User: The target is the C-type lysozyme inhibitor domain-containing protein from Vibrio nereis: MNSKWLTVGALASFVVGCAQSQHKTEYLTYHCEAEKSFEVAYFPEKESAILRVSGQPYPLIQVPSGSGARYILDDKTTAENAITLYTKGNEARLELEQSVYKNCKTD

The starting binder is a nanobody: QVQLQESGGGLVQAGGSLRLSCAVSGIIVSESGSYWYRQAPGKQRELVAIIIIDGGTIYADSAKGRFTISRDNTKNTVYLQMDNLKPEDTAVYYCNAALARGSYWGQGTQVTVSS

Where do they meet?

Model: The site includes a target strand carrying Q56 to P59, a loop around D74 to T77, and a patch formed by F43, K46 and I50. The nanobody's three CDRs grip the loop, largely through backbone hydrogen bonds, while its Y35, Y37, A98 and W105 rest on the strand and its L47, I50 and I58 cover the patch. Numbering is sequential along each chain, not an antibody scheme. All structures and changes in binding here are predictions, not measurements.

User: Is the Y35→K/I53→R variant likely to gain or lose affinity?

Model: Likely to lose a great deal. The binder's Y35 in CDR1 lies against target P59, and its I53 in CDR2 against target D74, D75 and K76. The variant cannot be placed reliably. Long, charged side chains may suit these packed positions poorly, though either substitution could be responsible.

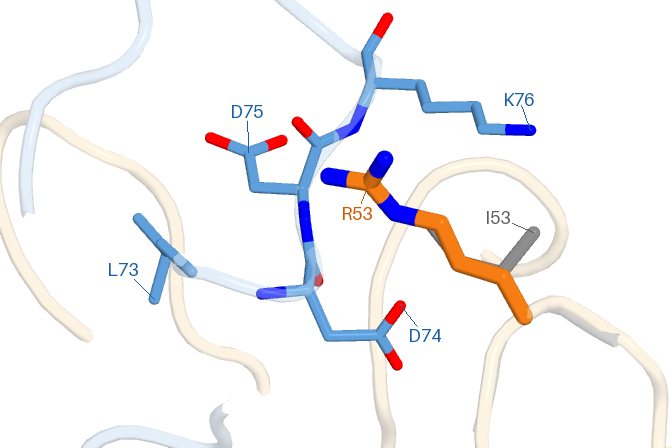
I53→R near target D74, D75 and K76, laid onto the earlier pose, with the old side chain gray, the new one orange and target residues blue. In every panel, a dashed line is a polar contact in that particular model; some don't hold up in repeat predictions, and the text doesn't count them.

User: Is binding preserved, improved or reduced following I58→V/S103→D?

Model: Sharply reduced in the prediction, with no dependable pose. Binder I58 in CDR2 sits against target F43 and K46, and S103 in CDR3 hydrogen-bonds to target Q56. Valine offers less nonpolar surface and aspartate adds a charge, but their effects cannot be separated.

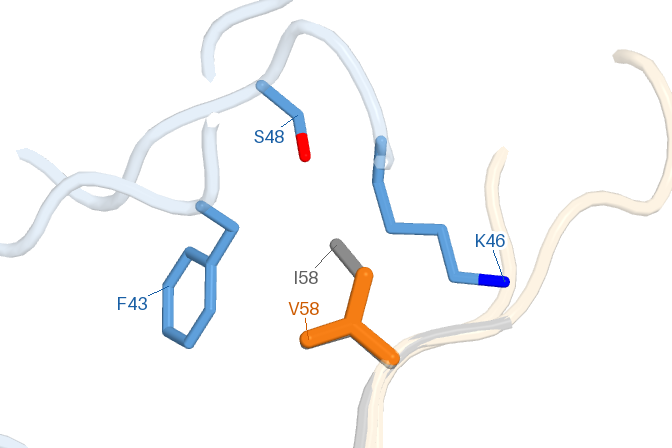
I58→V laid onto the earlier pose, near target F43, K46 and S48.

User: Does S32→T/L99→N hurt binding?

Model: No, predicted binding is essentially unchanged, so the starting design stays. Binder position 32 in CDR1 only grazes target D74 and D75 either way. In CDR3, N99 gives up leucine's packing on target D75 for glancing contacts. Binder I27 leaves target T77 while S103 gains contacts along Q56 to Y58, so gains and losses may cancel.

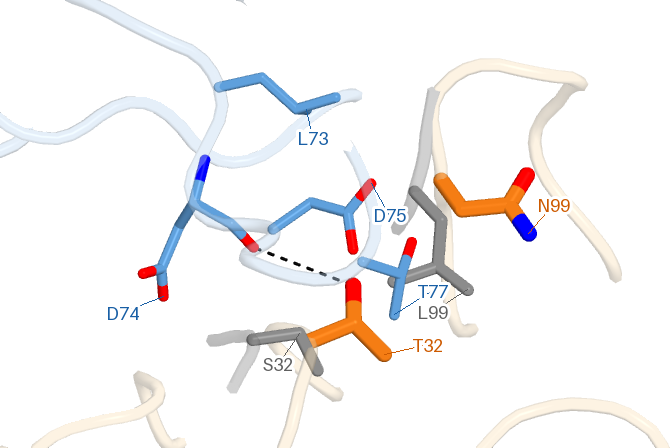
L99→N and S32→T near target L73, D74, D75 and T77.

User: Is L99→M alone likely to gain or lose affinity?

Model: Likely to lose it. The leucine rests on target D75, and with methionine the binding arrangement becomes uncertain. Since asparagine was tolerated alongside S32→T, a simple need for leucine does not explain this.

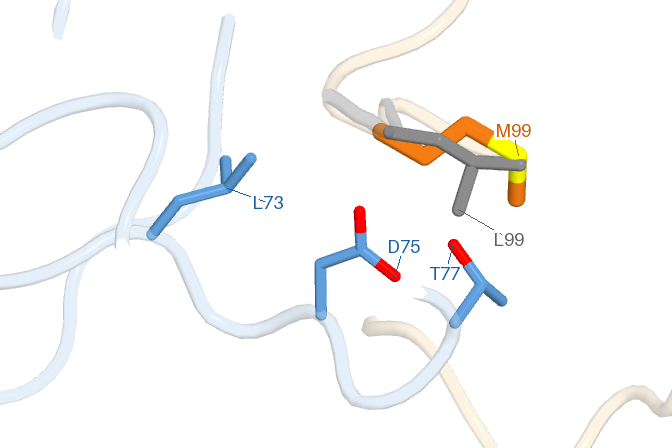
L99→M near target L73, D75 and T77.

User: What happens to binding following I27→Q/I53→L?

Model: It is predicted to weaken, and no convincing pose emerges. Binder I27 in CDR1 packs against target T77, and I53 against D74 to K76. Glutamine is more polar and leucine branches differently, so either might disturb the fit to that loop.

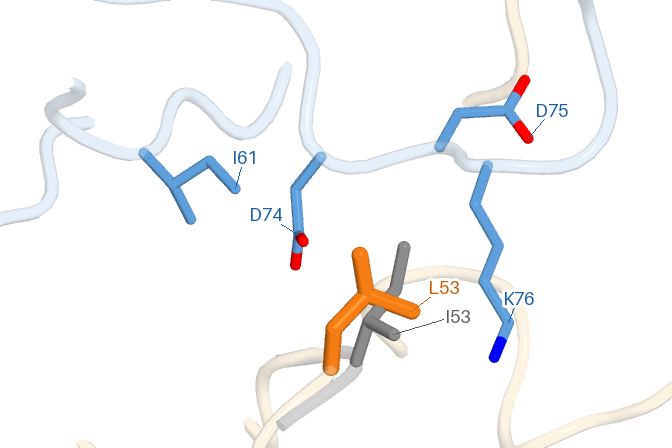
I53→L near target I61, D74, D75 and K76.

User: Does I53→T hurt binding?

Model: No, it is predicted to help, and this becomes the best design so far. Threonine keeps the backbone hydrogen bond to target D74 and the packing on D74 and K76. It gives up packing on D75 but adds a side-chain hydrogen bond to D74. The likely benefit is a hydroxyl that partners the aspartate while retaining isoleucine's branching. Binder Y35 also gains contact with target I50.

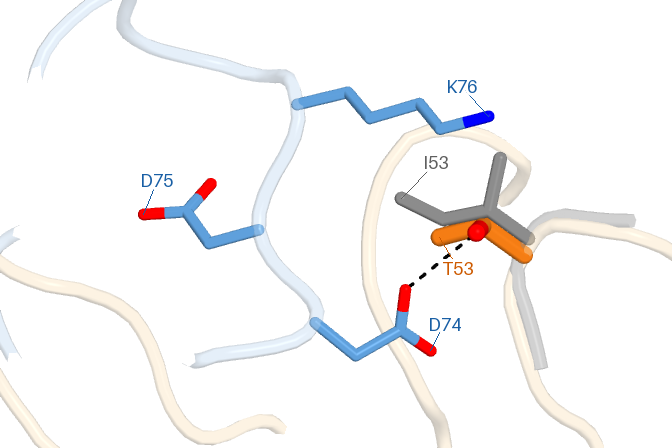
I53→T beside target D74, D75 and K76.

User: With T53 in place, is G33→V/A100→R likely to gain or lose affinity?

Model: Likely to lose heavily. Binder G33 in CDR1 and A100 in CDR3 hydrogen-bond through their backbones to target D74 and D75, respectively. The variant has no trustworthy pose. Larger side chains could obstruct such a close approach at either position.

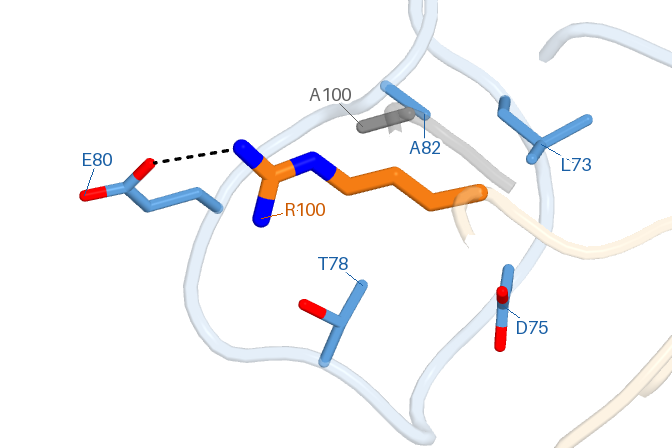
A100→R near target L73, D75, T78, E80 and A82.

User: Is binding preserved, improved or reduced following E31→Y/G33→Q?

Model: Reduced, by prediction. Binder E31 and G33 pair backbone to backbone with target K76 and D74, and E31 also packs against K76. The variant sits differently, with Y31 making no lasting contact and Q33 only brushing target K46. Losing the CDR1 pairing plausibly accounts for the drop.

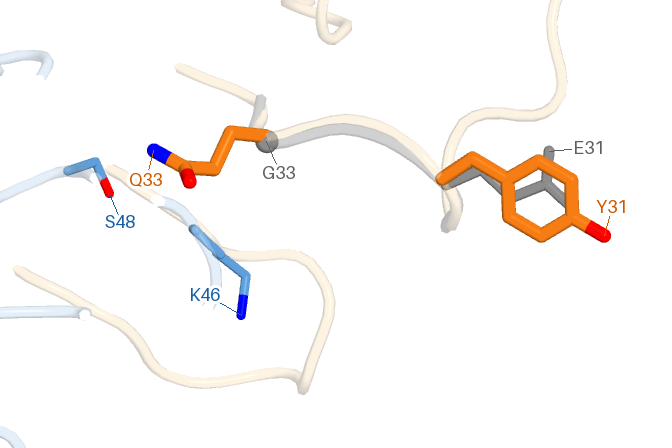
E31→Y and G33→Q near target K46 and S48, with the old binder laid onto the new pose.

User: Does T53→A/L99→R hurt binding?

Model: Yes, it is expected to. Binder R99 keeps leucine's packing on target D75 and adds a salt bridge there, plus a hydrogen bond and packing with T77. But A53 loses threonine's side-chain bond and packing with target D74, and the binder's E31 packing on K76 and S103 bond to Q56 disappear. These losses may outweigh the salt bridge, though arginine's own effect is unknown.

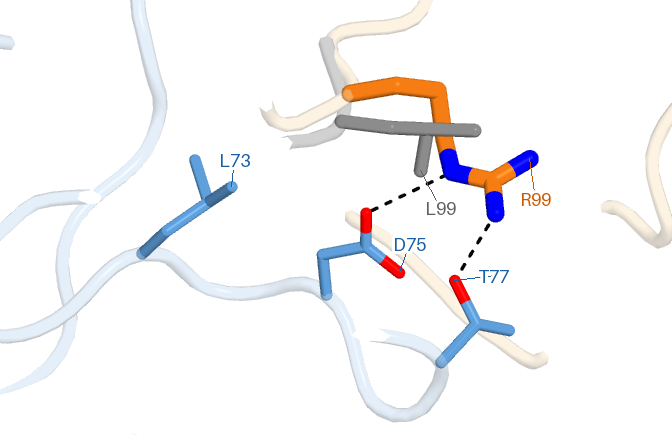
L99→R near target L73, D75 and T77.

User: Is R101→F likely to gain or lose affinity?

Model: Likely to lose it. Binder R101 in CDR3 has no stable contact, phenylalanine merely skims target E80, and Y35 gains packing on target P57. These contacts do not explain the loss, although removing a positive charge near an acidic loop might contribute.

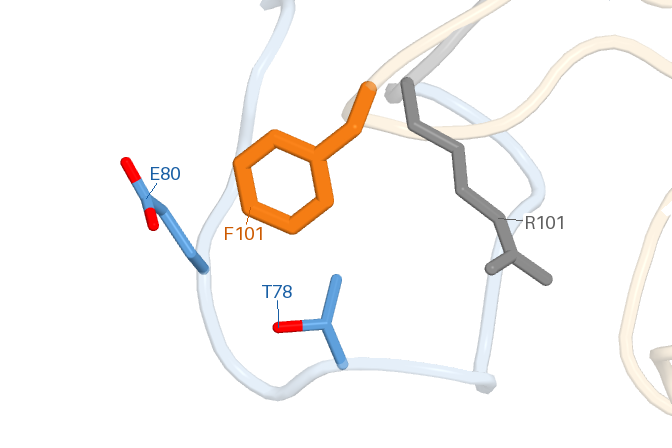
R101→F near target T78 and E80.

User: How does binding fare following D54→S?

Model: It is predicted to be preserved, and the substitution is not kept. Neither side chain at this CDR2 position holds a contact with the target. Binder W105 loses a hydrogen bond to target Q56, at no evident cost.

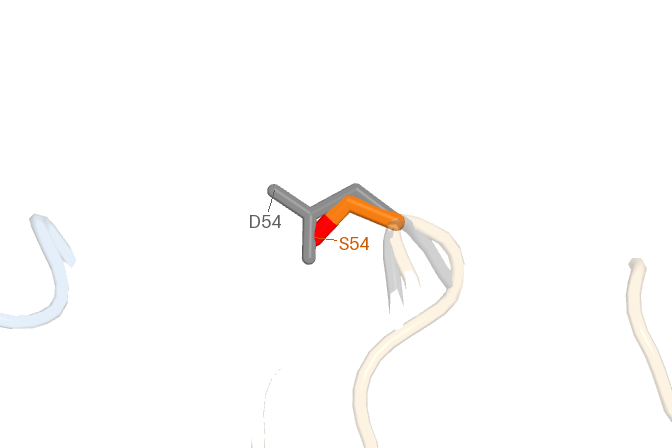
D54→S, with no target residue close enough to draw.

User: Does G33→Y/T53→V hurt binding?

Model: Yes, in the prediction it does. The nanobody shifts, and both positions lose their hydrogen bonds to target D74. Binder Y33 now leans on target K46, which V53 scarcely reaches. Valine lacks threonine's hydroxyl, and tyrosine may not fit where glycine did. Replacing G33 again accompanies a lost or altered pose, though never as a lone substitution.

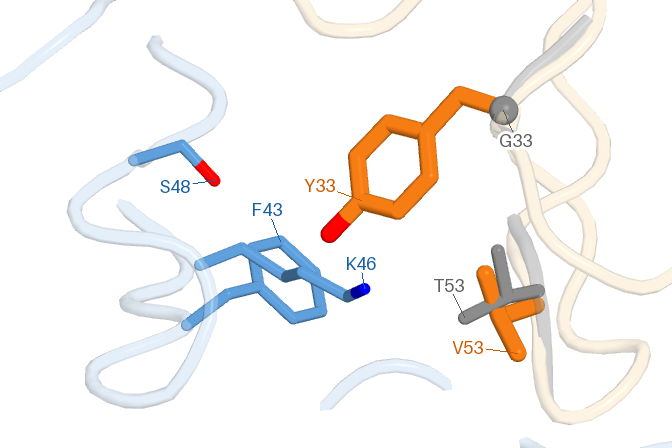
G33→Y and T53→V near target F43, K46 and S48, with the old binder laid onto the new pose.

User: Is I52→H likely to gain or lose affinity?

Model: Likely neither; affinity probably holds, and isoleucine stays. This CDR2 residue lightly touches target K46, I61 and D74, while histidine lightly touches S48 and D74. With so little contact, there seems little to gain or lose.

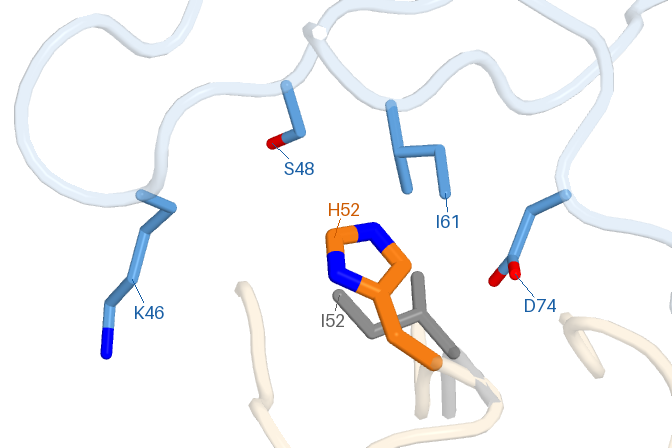
I52→H near target K46, S48, I61 and D74.

User: Is binding preserved, improved or reduced following Y35→L/T57→R?

Model: Improved in the prediction, making this the best design so far. Binder L35 still packs against target P59, but loses tyrosine's contact with I50 and hydrogen bond to the Y58 backbone. In CDR2, R57 only grazes target K46, where threonine made a backbone hydrogen bond. A few other contacts vanish too, so the contacts do not explain the gain, and neither substitution can be credited alone.

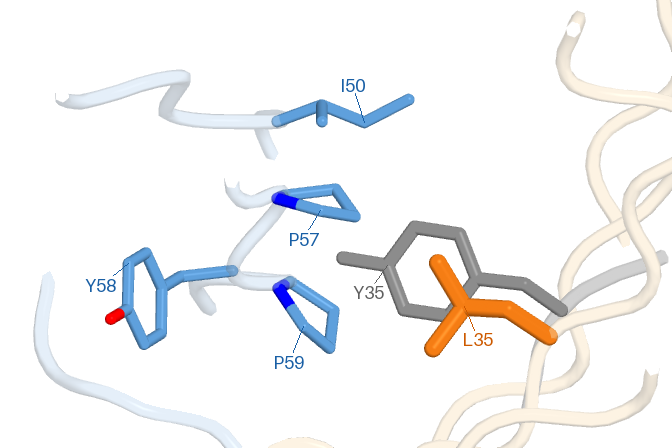
Y35→L beside target I50, P57, Y58 and P59.

User: With L35 and R57 carried forward, does I58→F/A100→R hurt binding?

Model: Yes, it is predicted to hurt badly. Binder F58 keeps its contacts with target F43 and K46 and adds I50. R100 retains the backbone bond to target D75, hydrogen-bonds to the backbones of L73, D75, T78 and E80, and packs more widely. The extra contacts do not account for the loss; perhaps they fail to repay the cost of burying arginine's charge.

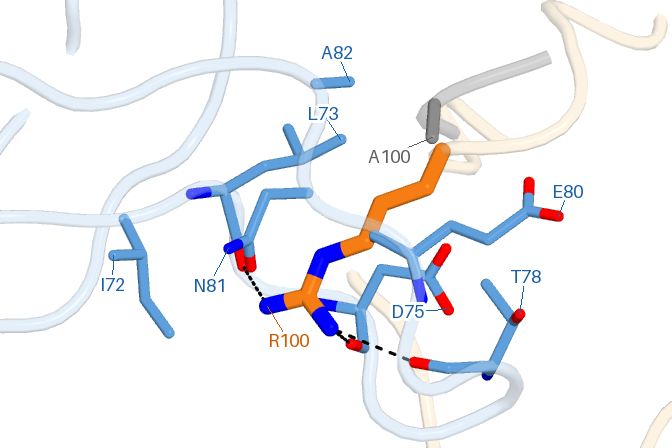
A100→R among target L73, D75, T78, E80 and A82.

User: Is I27→Y/N96→Y likely to gain or lose affinity?

Model: Likely to gain a great deal, and this becomes the best design so far. Binder Y27 packs against target T77, as isoleucine did. In CDR3, N96 had no lasting contact, whereas Y96 lies against target P57 and hydrogen-bonds to its backbone. Aromatic rings pack well on proline, so Y96 is a plausible contributor, though it is not tested alone. Binder S32 also gains a bond to the target D74 backbone, and L47 regains contact with target I50.

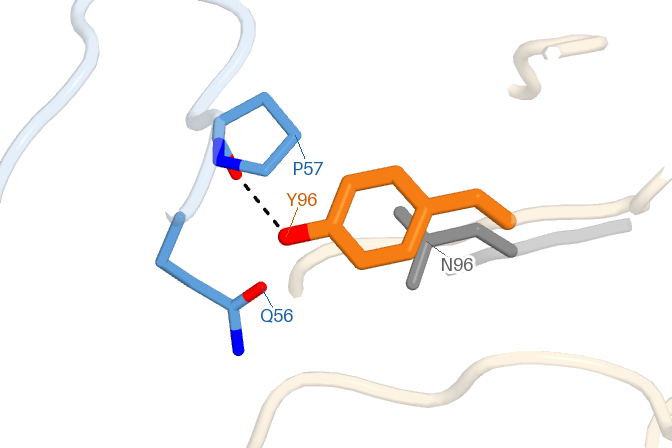
N96→Y beside target Q56 and P57.

User: With both tyrosines kept, what follows from S32→A/I58→F?

Model: Predicted binding is reduced. Alanine lacks the hydroxyl that bonds binder S32 to the target D74 backbone. F58 touches target F43 but loses isoleucine's contact with K46. Either loss could matter, and phenylalanine at 58 has now appeared in two designs predicted to bind less well.

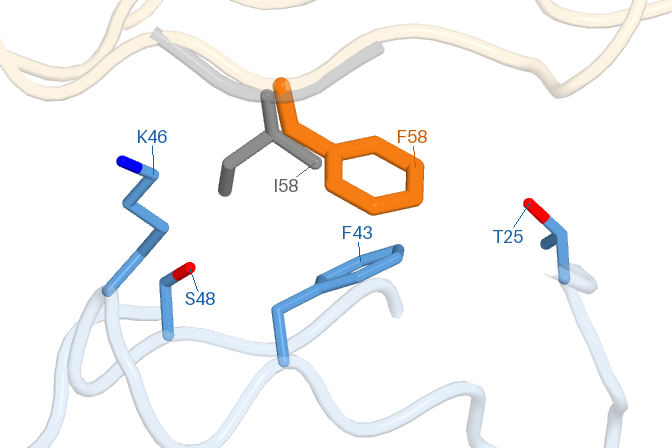
I58→F near target T25, F43, K46 and S48.

User: Does L35→R hurt binding?

Model: Yes, the predicted loss is large. Binder L35 rests on target P59, and with arginine no reliable pose is found. This lone substitution, together with the earlier design containing K35, suggests that this nonpolar spot rejects a long, positively charged side chain.

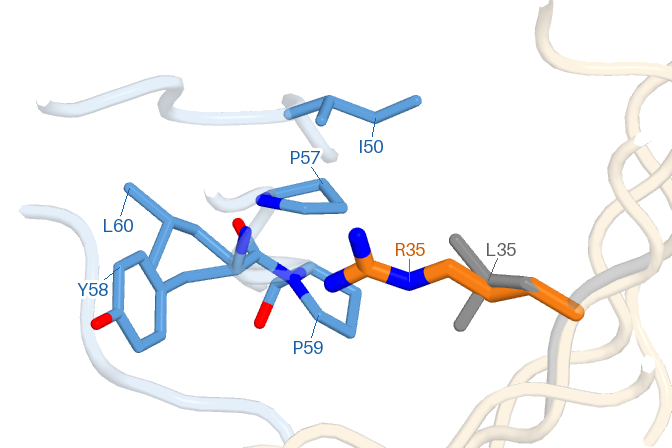
L35→R laid onto the earlier pose, near target I50, P57, Y58 and P59.

User: Is Y27→S/Y96→M likely to gain or lose affinity?

Model: Likely to lose much of it. Binder S27 no longer holds target T77, and M96 packs against target P57 without tyrosine's hydrogen bond. Binder S32 and G33 each lose a bond to target D74, and E31 loses its packing on K76, despite a few new contacts elsewhere. This supports the value of the tyrosines as a pair without separating them.

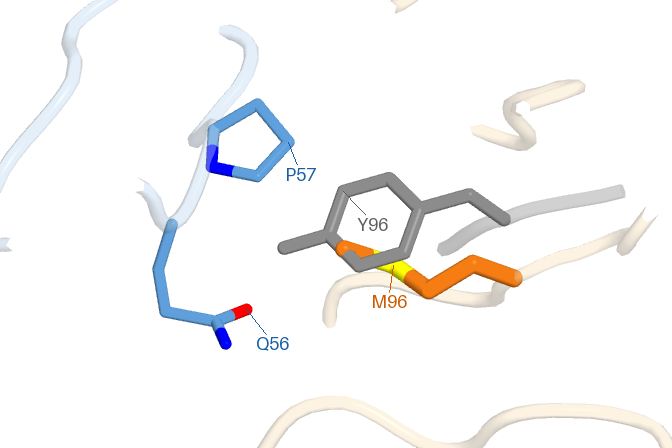
Y96→M beside target Q56 and P57.

User: Which design is best overall?

Model: The one carrying I27→Y/Y35→L/I53→T/T57→R/N96→Y. It is predicted to bind far better than the start, with a confidently modelled interface: QVQLQESGGGLVQAGGSLRLSCAVSGYIVSESGSLWYRQAPGKQRELVAIIITDGGRIYADSAKGRFTISRDNTKNTVYLQMDNLKPEDTAVYYCYAALARGSYWGQGTQVTVSS

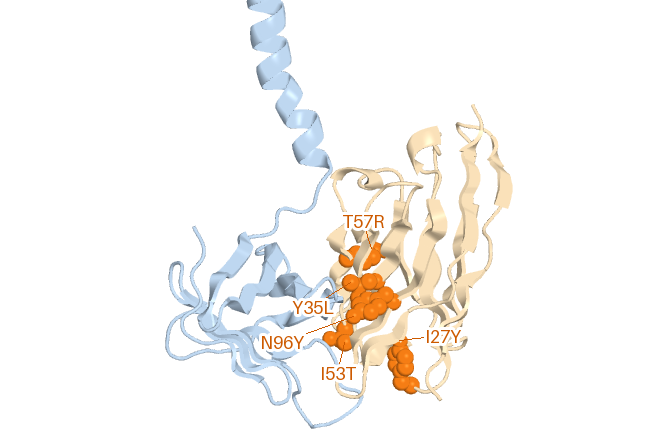
The final complex, with the target pale blue, the binder pale orange and side chains that differ from the start as orange spheres.

User: What does this target want from a binder?

Model: The predictions favor a close, hydrogen-bonded fit to the target's D74 to T77 loop. Binder E31, G33 and A100 supply backbone bonds, with small residues apparently suiting 33 and 100. The hydroxyls of S32 and T53 engage target D74, and T53 is the one gain shown by a lone substitution. Binder Y27 and L99 pack against the same loop.

Along the target's Q56 to P59 strand, they favor aromatic and nonpolar side chains: binder Y37, Y96 and W105 on P57, and L35 on P59. Binder I58 suits target F43 and K46, while binder L47 and I50 cover target I50. Binder positions 52 and 54 appear tolerant, and R57 has no clear role.

The predictions argue against positive charge at binder position 35, methionine at 99 and phenylalanine at 101. From paired substitutions only, they also discourage enlarging G33 or A100, replacing I58 and removing the hydroxyl at 32 or 53. Added contacts, even a salt bridge to the acidic loop, do not by themselves mean better predicted binding.